Design review of an antibody Fv against a GrpB family protein

The starting design is an antibody Fv that sits against a GrpB family protein from Bacillota, mainly through its heavy chain. Every structure here is computed, and every reported effect is a prediction about the modelled interface rather than a measurement.

Target: MHTKHIEIENYDPKWLFNFNKIKNILVAKLDGFVLDIEHVGSTAVVGLCAKPILDIDVVIKDYSNFDLIKRKLSKLGYTCEGDLGIPDRFAFCYDESKSKLFRHHLYVCPVFF

Starting design: VH: EVQLQESGPSLVKPSQTLSLTCSVTGDSIAKGGFSWIRKFPGNKLEYMGYIGYLGGTVYHPSLKSRISITRDTSKNQHYLQLSSVTTEDTATYYCANRGLRYWGEGTLVTVSA VL: DIVLTQSPATLSVTPGDSVSLSCRASQSILSILHWYQQKSHESPRLLIKYASQLESGIPSRFSGSGSGTDFTLSINSVETEDFGMYFCQQPLISHLTFGGGTKLEIK

Co-folded model of the target and the binder:
Amino acid sequence: MHTKHIEIENYDPKWLFNFNKIKNILVAKLDGFVLDIEHVGSTAVVGLCAKPILDIDVVIKDYSNFDLIKRKLSKLGYTCEGDLGIPDRFAFCYDESKSKLFRHHLYVCPVFF
Amino acid sequence: EVQLQESGPSLVKPSQTLSLTCSVTGDSIAKGGFSWIRKFPGNKLEYMGYIGYLGGTVYHPSLKSRISITRDTSKNQHYLQLSSVTTEDTATYYCANRGLRYWGEGTLVTVSA
Amino acid sequence: DIVLTQSPATLSVTPGDSVSLSCRASQSILSILHWYQQKSHESPRLLIKYASQLESGIPSRFSGSGSGTDFTLSINSVETEDFGMYFCQQPLISHLTFGGGTKLEIK
Repeated sequence: MHTKHIEIENYDPKWLFNFNKIKNILVAKLDGFVLDIEHVGSTAVVGLCAKPILDIDVVIKDYSNFDLIKRKLSKLGYTCEGDLGIPDRFAFCYDESKSKLFRHHLYVCPVFF
Repeated sequence: EVQLQESGPSLVKPSQTLSLTCSVTGDSIAKGGFSWIRKFPGNKLEYMGYIGYLGGTVYHPSLKSRISITRDTSKNQHYLQLSSVTTEDTATYYCANRGLRYWGEGTLVTVSA
Repeated sequence: DIVLTQSPATLSVTPGDSVSLSCRASQSILSILHWYQQKSHESPRLLIKYASQLESGIPSRFSGSGSGTDFTLSINSVETEDFGMYFCQQPLISHLTFGGGTKLEIK
């Protein structure tokens, strides 16, 4: 988890574009192991002011492949931070100083979250 | 802005297949995963199953032998099929997003000879 | 499966009363419990996630508390628009389940 002092901005259509860019990378890496890559939170609501930080859920069926998913995400530069107090939802961070991706929070969670 | 709408026949005969359509509008919601839930007479809610944008499904174990959820992403529609229905399948059927924040209006399906 | 037991089945109150609705889980679900409202002829509406987190757009007279097996939805000063069904829901176990509901009705 990382936070900076980030101000709320008017809705930016580039949030959807940047989400789709990240989704394509995640799908390519996680193909066959996940049910969905979902844009969630305030930046996913067209027209809603939000901090320009995407929220992304990697939706899984169950945890049977979770260690493999962690390893695949590690090769993309993500590190698992654990559930951060919310069971069945695992947060992942990455080194923003070396990433070309738009700022985002990544979570791995089952369908029912 | 976000809308889900169920459609299909309101009367189905025992032993037939119940078929419903959920139509979705809304940018990021239409590209997410979706659930089917039903409410029986007497106000009991039952989660039936889920389909992800990538096509994977999760079904309630009691329904696995009879349920099929499919989708057409080009039409922003997903479909419920429940085979071999009995009068005990009489319920109001809802579609919803993964987080169960956005629900359709529901459609009453009566199973009767 | 985890059974969610809601009580009372029906709660009759006068507008302005404060009320508490109970949901008990058959085993610990930590704080992973959500509350929904369903008024007559409407679809369910998410009120509270994770036992106590009020959803955007829900009036502040609604609050939630509890952890483990015992959870409470509280409504401070019930308004006429609050009458209807209330359901708890848990997503922690592999099968999502709902409680049997509490009907909040006018006395």

Binder residues carry H: for the heavy chain or L: for the light chain, and unprefixed residues are the target's. Numbering is sequential along each chain and follows no antibody scheme.

CDR-H2 lies along the target around Leu35 and Asp36, where H:Leu54 makes both nonpolar contacts and a backbone hydrogen bond. In CDR-H3, H:Arg98 forms salt bridges with Glu38 and Asp57. H:Tyr47, L:Pro91 and L:Leu96 gather around the target's Phe112. This design is the first incumbent, meaning the best so far, from which each variant is made.

What H:A30T with H:G52S produces is much weaker predicted binding. H:Ala30 has no lasting target contact, and H:Gly52 only grazes Leu35 and Asp36. A serine may crowd this close approach, but the variant cannot be placed reliably on the target, and the two substitutions are not separated.

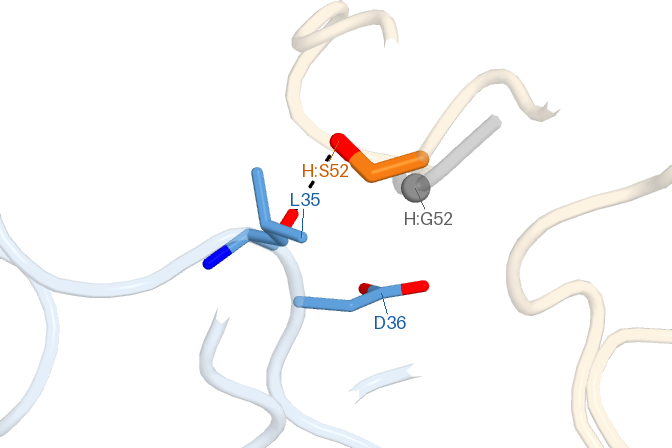
H:G52S beside Leu35 and Asp36, with the old side chain in gray, the new one in orange and target residues in blue. These views use one predicted model apiece and draw its polar contacts as dashes; some don't hold up in repeat predictions, and the text doesn't count them.

With H:T57S, H:V58P, L:I32M and L:S94Y, the modelled complex seems more loosely bound. Of the original residues, only H:Val58 makes substantial contact, against Lys61 and Phe112. Proline removes a backbone hydrogen bond donor and could distort the end of CDR-H2, though the variant's position is too uncertain to show this.

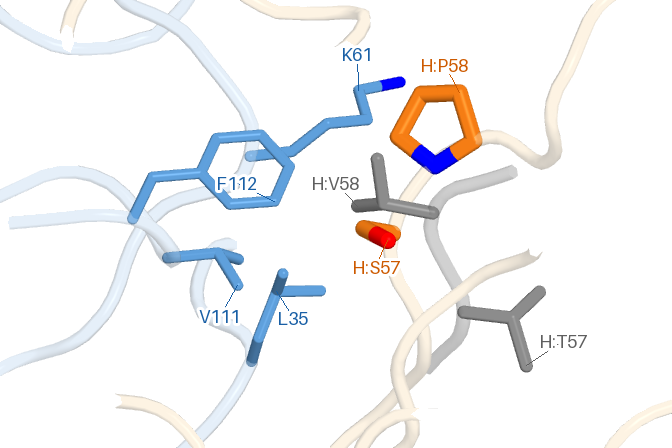
H:V58P and H:T57S with target Leu35, Lys61, Val111 and Phe112.

The H:G52S, L:P91T form of the binder is predicted to grip the target far less tightly. L:Pro91 rests against Phe112 in the incumbent, while the variant has no dependable binding mode. Both variants carrying H:G52S fall steeply, which casts suspicion on added bulk beside Leu35 and Asp36 without proving it responsible.

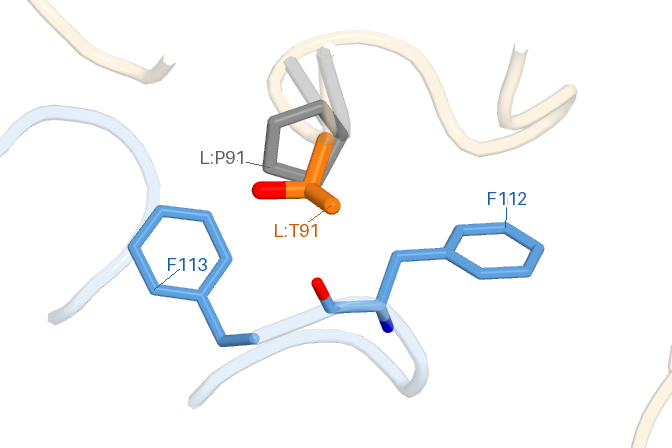
L:P91T laid onto the earlier design's pose, near target Phe112 and Phe113.

H:Y50I, H:R98K, L:L92F and L:S94G together produce much weaker computed binding. H:Tyr50 covers Leu35 and Val111, and H:Arg98 pairs with Glu38 and Asp57, whereas the two light-chain residues are peripheral. The new contacts are unresolved, but giving up both an aromatic ring and a guanidinium group in the core is a plausible cause.

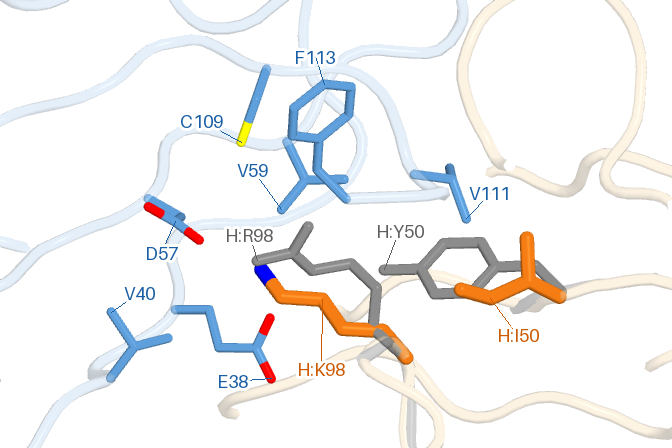
H:R98K and H:Y50I laid onto the earlier design's pose, near target Glu38, Asp57, Val59 and Val111.

With H:L54I, L:L30E, L:P91D and L:I93F, the complex is predicted to be far more loosely bound. H:Leu54 fits among Val27, Val34, Leu35 and Asp36, and isoleucine, which branches closer to the backbone, may fit less well. The new carboxylates also replace nonpolar neighbours of Pro87 and Phe112. Lacking a trustworthy structure, both explanations remain conjecture.

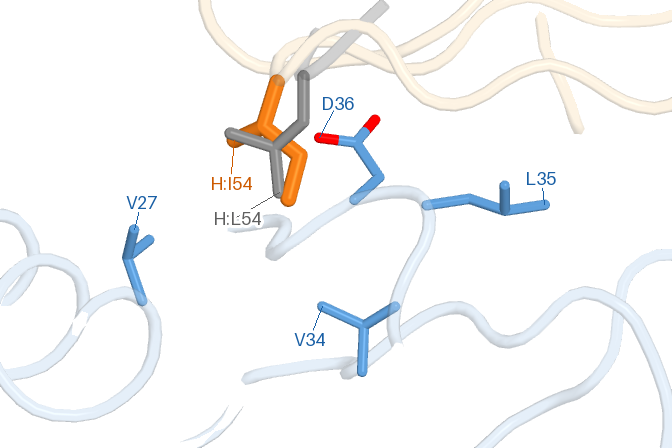
H:L54I among target Val27, Val34, Leu35 and Asp36.

The H:R98K, H:G99A form is expected to hold the target much less tightly. H:Gly99 makes no persistent contact, but H:Arg98 engages two acids and the Val111 backbone. Lysine keeps the charge yet cannot spread its hydrogen bonds as widely. Charge alone may therefore be insufficient, although alanine could also constrain CDR-H3, and the variant's placement is unclear.

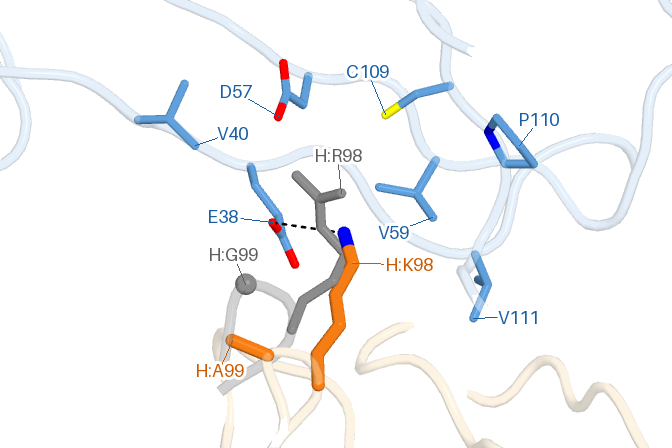
H:R98K and H:G99A with target Glu38, Asp57, Val59, Pro110 and Val111.

What H:Y53F and L:P91L yield is a large predicted loss of binding. H:Tyr53 leans on Lys23 and bonds to Asp36 through its backbone, both of which phenylalanine could in principle preserve. Leucine in place of L:Pro91 might crowd Phe112, but no reliable new contacts are available to explain the drop.

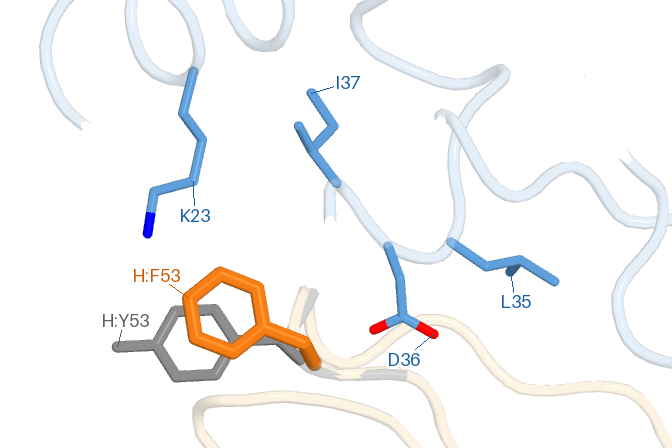
H:Y53F with target Lys23, Leu35, Asp36 and Ile37.

With H:G56I and H:R98L, the computed complex looks much looser. H:Gly56 only brushes Leu35, so the more obvious cost is at H:Arg98, where leucine cannot form salt bridges with Glu38 or Asp57. This is an inference from chemistry, since the variant finds no well-defined position.

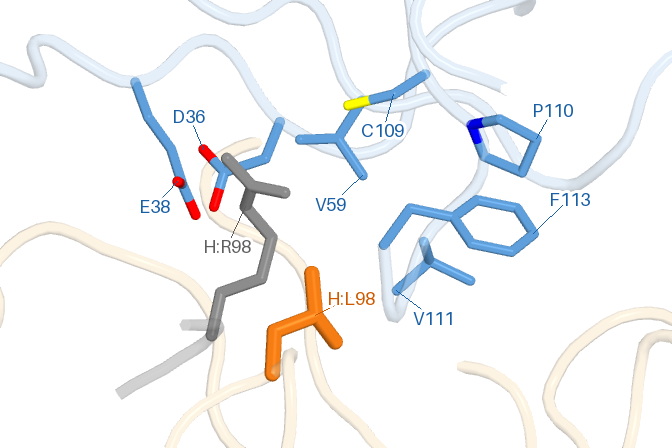
H:R98L with target Asp36, Glu38, Val59 and Val111.

The binder carrying H:L54W, H:G56M, L:P91L and L:S94M has a far weaker predicted grip. Every substitution adds bulk, two beside Leu35 and two beside Phe112. Tryptophan may be too large to preserve the backbone bond between H:Leu54 and Leu35, though the resulting geometry is uncertain.

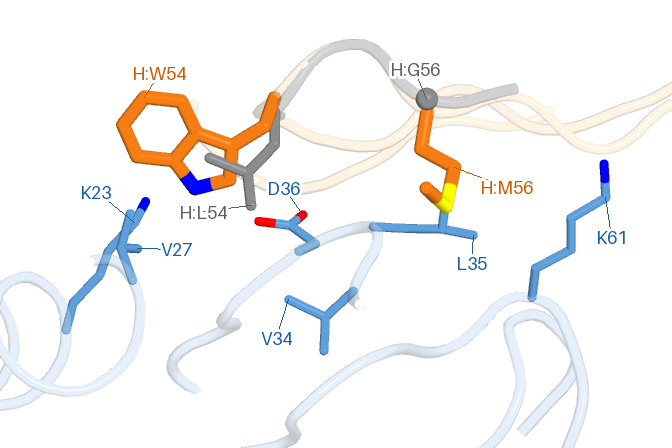
H:L54W and H:G56M laid onto the earlier design's pose, near target Val27, Val34, Leu35 and Asp36.

H:Y50R, H:Y53L, H:G99E and L:L96F give much weaker modelled binding. A charged side chain replaces the H:Tyr50 ring against nonpolar Leu35 and Val111, and an acid arrives next to H:Arg98, which faces acidic target residues. Either could be unfavorable, but the neighbours of Lys23 and Phe112 change too, and no credible arrangement emerges to distinguish them.

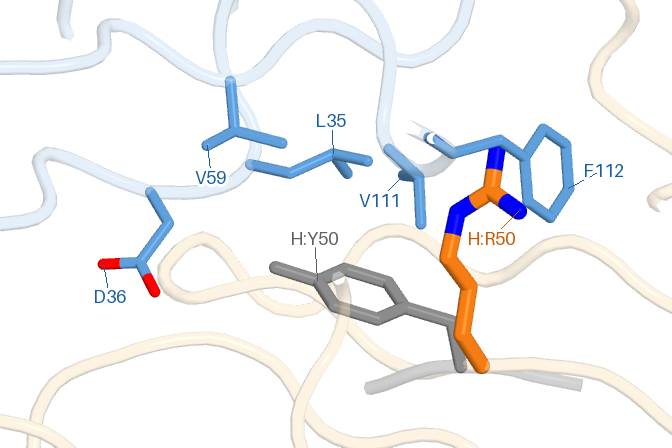
H:Y50R laid onto the earlier design's pose, near target Leu35, Asp36, Val59 and Val111.

With H:F34Y and H:V58L, the complex is computed to be more loosely bound. H:Phe34 has no regular contact with the target, and H:Val58 lies against Lys61 and Phe112. Both changes are conservative, and the variant cannot be positioned with confidence, so the contacts do not explain the decline.

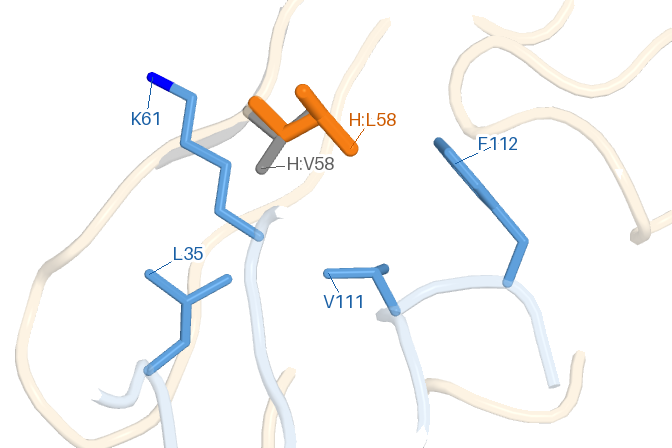
H:V58L laid onto the earlier design's pose, near target Leu35, Lys61, Val111 and Phe112.

The L:L30A, L:Y50I form is predicted to grip less tightly. L:Leu30 meets Pro87, and L:Tyr50 makes glancing contact with Phe113. Both replacements are smaller and may strip surface from the light-chain edge of the interface, though where they end up is unresolved.

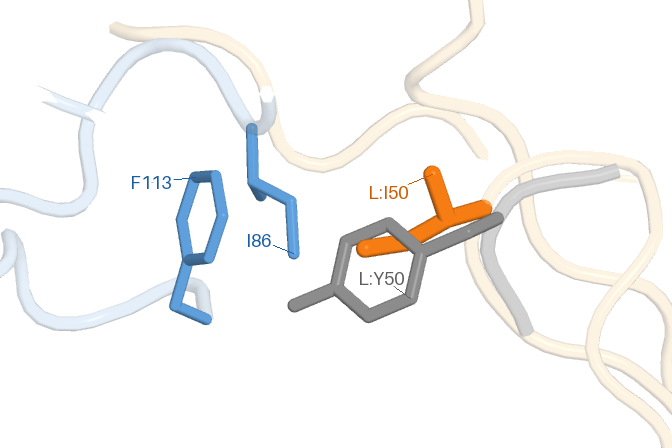
L:Y50I laid onto the earlier design's pose, near target Ile86 and Phe113.

What H:S28D, H:G32S, L:I93R and L:L96A produce is weaker predicted binding. H:Ser28 skims Ala44, H:Gly32 skims Asp36 and Glu38, and both light-chain residues border Phe112, L:Leu96 more closely. With changes this scattered and no dependable structure, the loss cannot be assigned to any one of them. The starting design remains the incumbent.

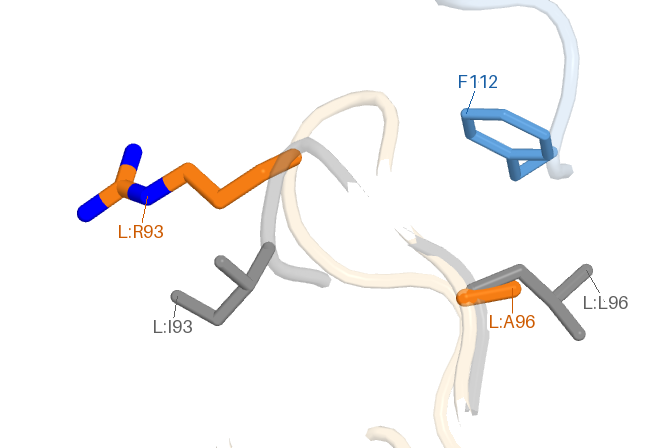
L:I93R and L:L96A laid onto the earlier design's pose, beside target Phe112.

With H:Y53S and L:L96A, the modelled complex seems far more tightly bound. H:Ser53 gives up the tyrosine's contact with Lys23 and keeps its backbone hydrogen bond to Asp36. It adds a side-chain hydrogen bond to Asp36 and a backbone-to-backbone bond with Leu35. Nearby, H:Tyr50 now also bonds to Asp36, while L:Ala96 still reaches Phe112 despite its smaller size.

A short hydroxyl side chain suits a carboxylate close to the backbone, and removing the ring may let CDR-H2 settle against the target strand. The new bonds point toward H:Y53S, but neither substitution is tested alone. Both are carried forward in the new incumbent.

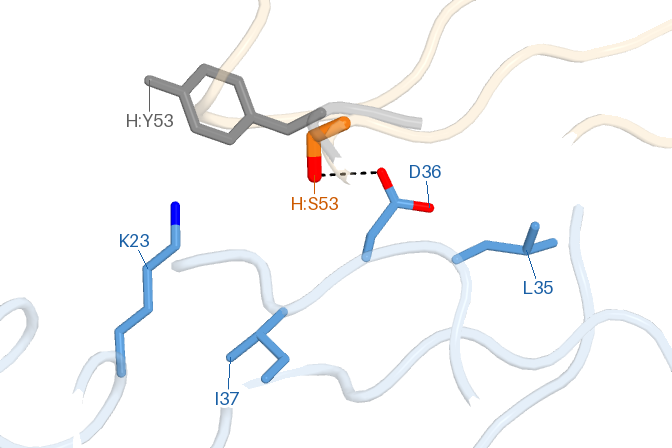
H:Y53S with target Lys23, Leu35, Asp36 and Ile37.

The H:Y50L, H:S53D, H:R98Q, L:L30I form is expected to grip far less tightly than this incumbent. Leucine lacks the hydroxyl that H:Tyr50 offers Asp36, aspartate in place of H:Ser53 would face that same acid with a like charge, and glutamine cannot supply the salt bridges of H:Arg98. The change beside Pro87 looks milder. These are likely costs only, as the variant has no clear binding mode.

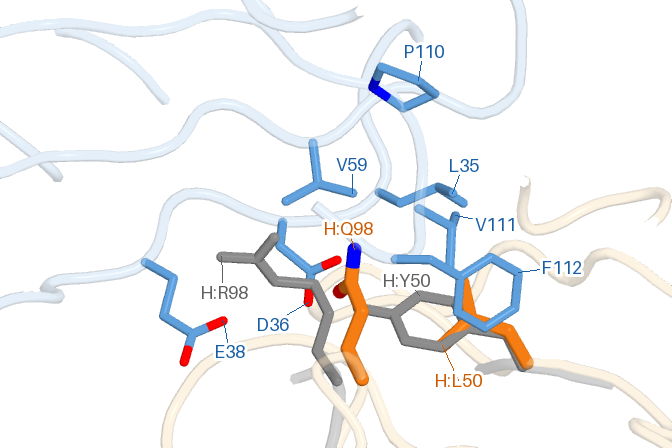
H:R98Q and H:Y50L laid onto the earlier design's pose, near target Leu35, Asp36, Glu38 and Val111.

H:L54E with H:R98E produces much weaker computed binding. One glutamate replaces the leucine against Val34, Leu35 and Asp36, and the other reverses the charge facing Glu38 and Asp57. Repulsion from this acidic surface is a natural reading, although the new contacts cannot be established.

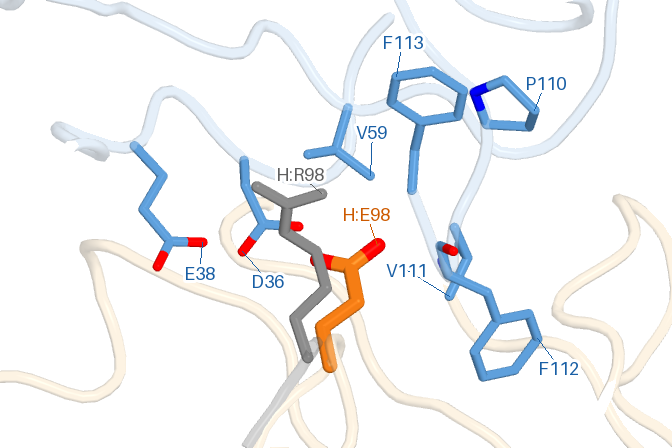
H:R98E laid onto the earlier design's pose, near target Asp36, Glu38, Val59 and Val111.

With H:F34Y, H:V58L, L:E55M and L:P91T, the complex is predicted to be more tightly bound. H:Leu58 contacts Lys61, where the incumbent's valine meets both Lys61 and Leu35, and L:Thr91 lies against Phe112 as proline does. Neither H:Tyr34 nor L:Met55 consistently touches the target, nor do the residues they replace. Elsewhere, H:Leu54 regains contact with Val27 and H:Arg98 gains hydrogen bonds to the Pro110 and Val111 backbone, while L:Ile32 loses contact with Pro87.

The benefit thus appears indirect, perhaps a small reseating of the Fv. H:F34Y with H:V58L lowers predicted binding in the starting design, so their effect may depend on the surrounding sequence or be outweighed here. All four substitutions pass into the new incumbent.

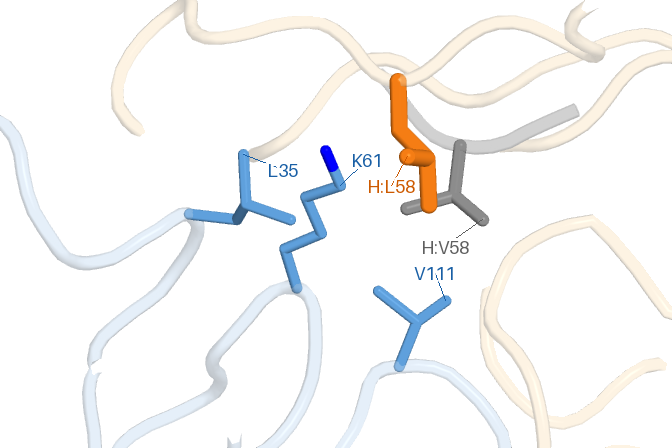
H:V58L with target Leu35, Lys61 and Val111.

The H:R98M, L:I32R, L:K49F, L:T91Y form has a far weaker predicted grip. H:Met98 keeps contact with Glu38, Val59 and Val111 but loses the salt bridge and the bonds to the target backbone. L:Phe49 drops the hydrogen bonds that L:Lys49 makes to the Phe112 and Phe113 backbone. H:Ser53 and H:Leu54 also lose their backbone pairing with Leu35.

There are gains as well: L:Arg32 forms a salt bridge with Asp88, and L:Tyr91 hydrogen bonds to Asp88 while touching Pro110 and Phe112. These light-chain contacts apparently cannot make up for the polar network that is lost, and the incumbent stands.

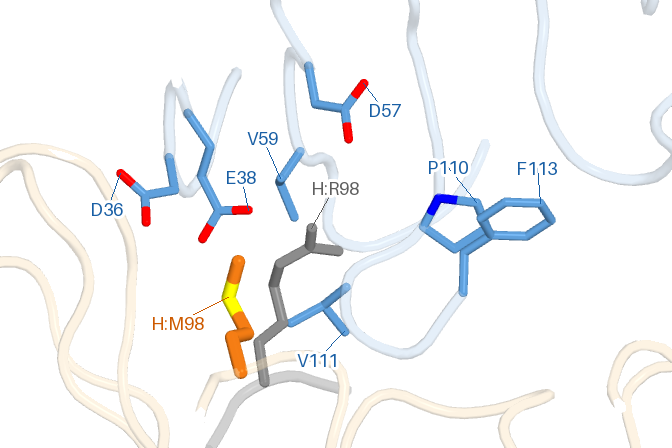
H:R98M with target Glu38, Asp57, Val59, Pro110 and Val111.

The best design overall carries H:F34Y, H:Y53S, H:V58L, L:E55M, L:P91T and L:L96A. Its interface is modelled with confidence, and it is predicted to bind far more tightly than the starting design.

Final design: VH: EVQLQESGPSLVKPSQTLSLTCSVTGDSIAKGGYSWIRKFPGNKLEYMGYIGSLGGTLYHPSLKSRISITRDTSKNQHYLQLSSVTTEDTATYYCANRGLRYWGEGTLVTVSA VL: DIVLTQSPATLSVTPGDSVSLSCRASQSILSILHWYQQKSHESPRLLIKYASQLMSGIPSRFSGSGSGTDFTLSINSVETEDFGMYFCQQTLISHATFGGGTKLEIK

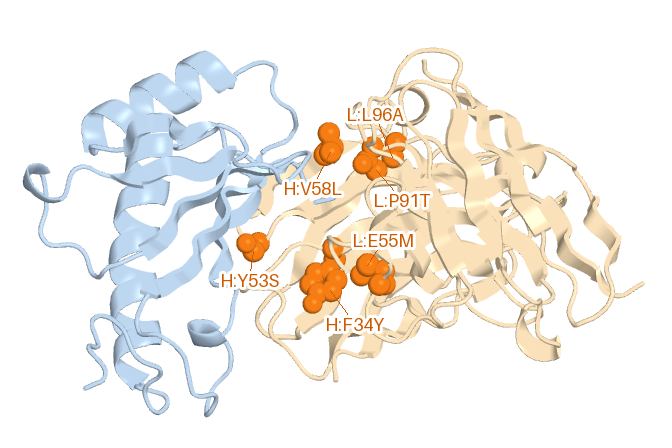
The whole final complex, with the target in pale blue, the binder in pale orange and side chains that differ from the start as orange spheres.

The predictions favor a binder that pairs CDR-H2 closely with the target strand at Leu35 and Asp36. In the best design, this means a small hydrogen bond donor at H:Ser53, a medium-sized nonpolar side chain at H:Leu54 reaching Val27 and Val34, and a hydroxyl-bearing ring at H:Tyr50 that covers Leu35 and Val111 while bonding to Asp36. The other anchor is H:Arg98, which combines a salt bridge to Glu38, hydrogen bonds to the Pro110 and Val111 backbone, and contact with Val59. Every variant replacing it, even with lysine, fares far worse, although each also carries other substitutions.

Around Phe112, the favored arrangement combines H:Tyr47 and H:Leu100 with compact side chains at L:Thr91 and L:Ala96. L:Lys49 bonds to the Phe112 and Phe113 backbone, and L:Tyr50 covers Pro87 and Phe113 while bonding to Asp88. On the evidence of grouped substitutions, the predictions argue against acids facing Asp36, Glu38 or Asp57, added bulk at H:Gly52 or H:Gly56, large residues in place of L:Thr91, and trading the heavy chain's central hydrogen bonds for new contacts at the rim.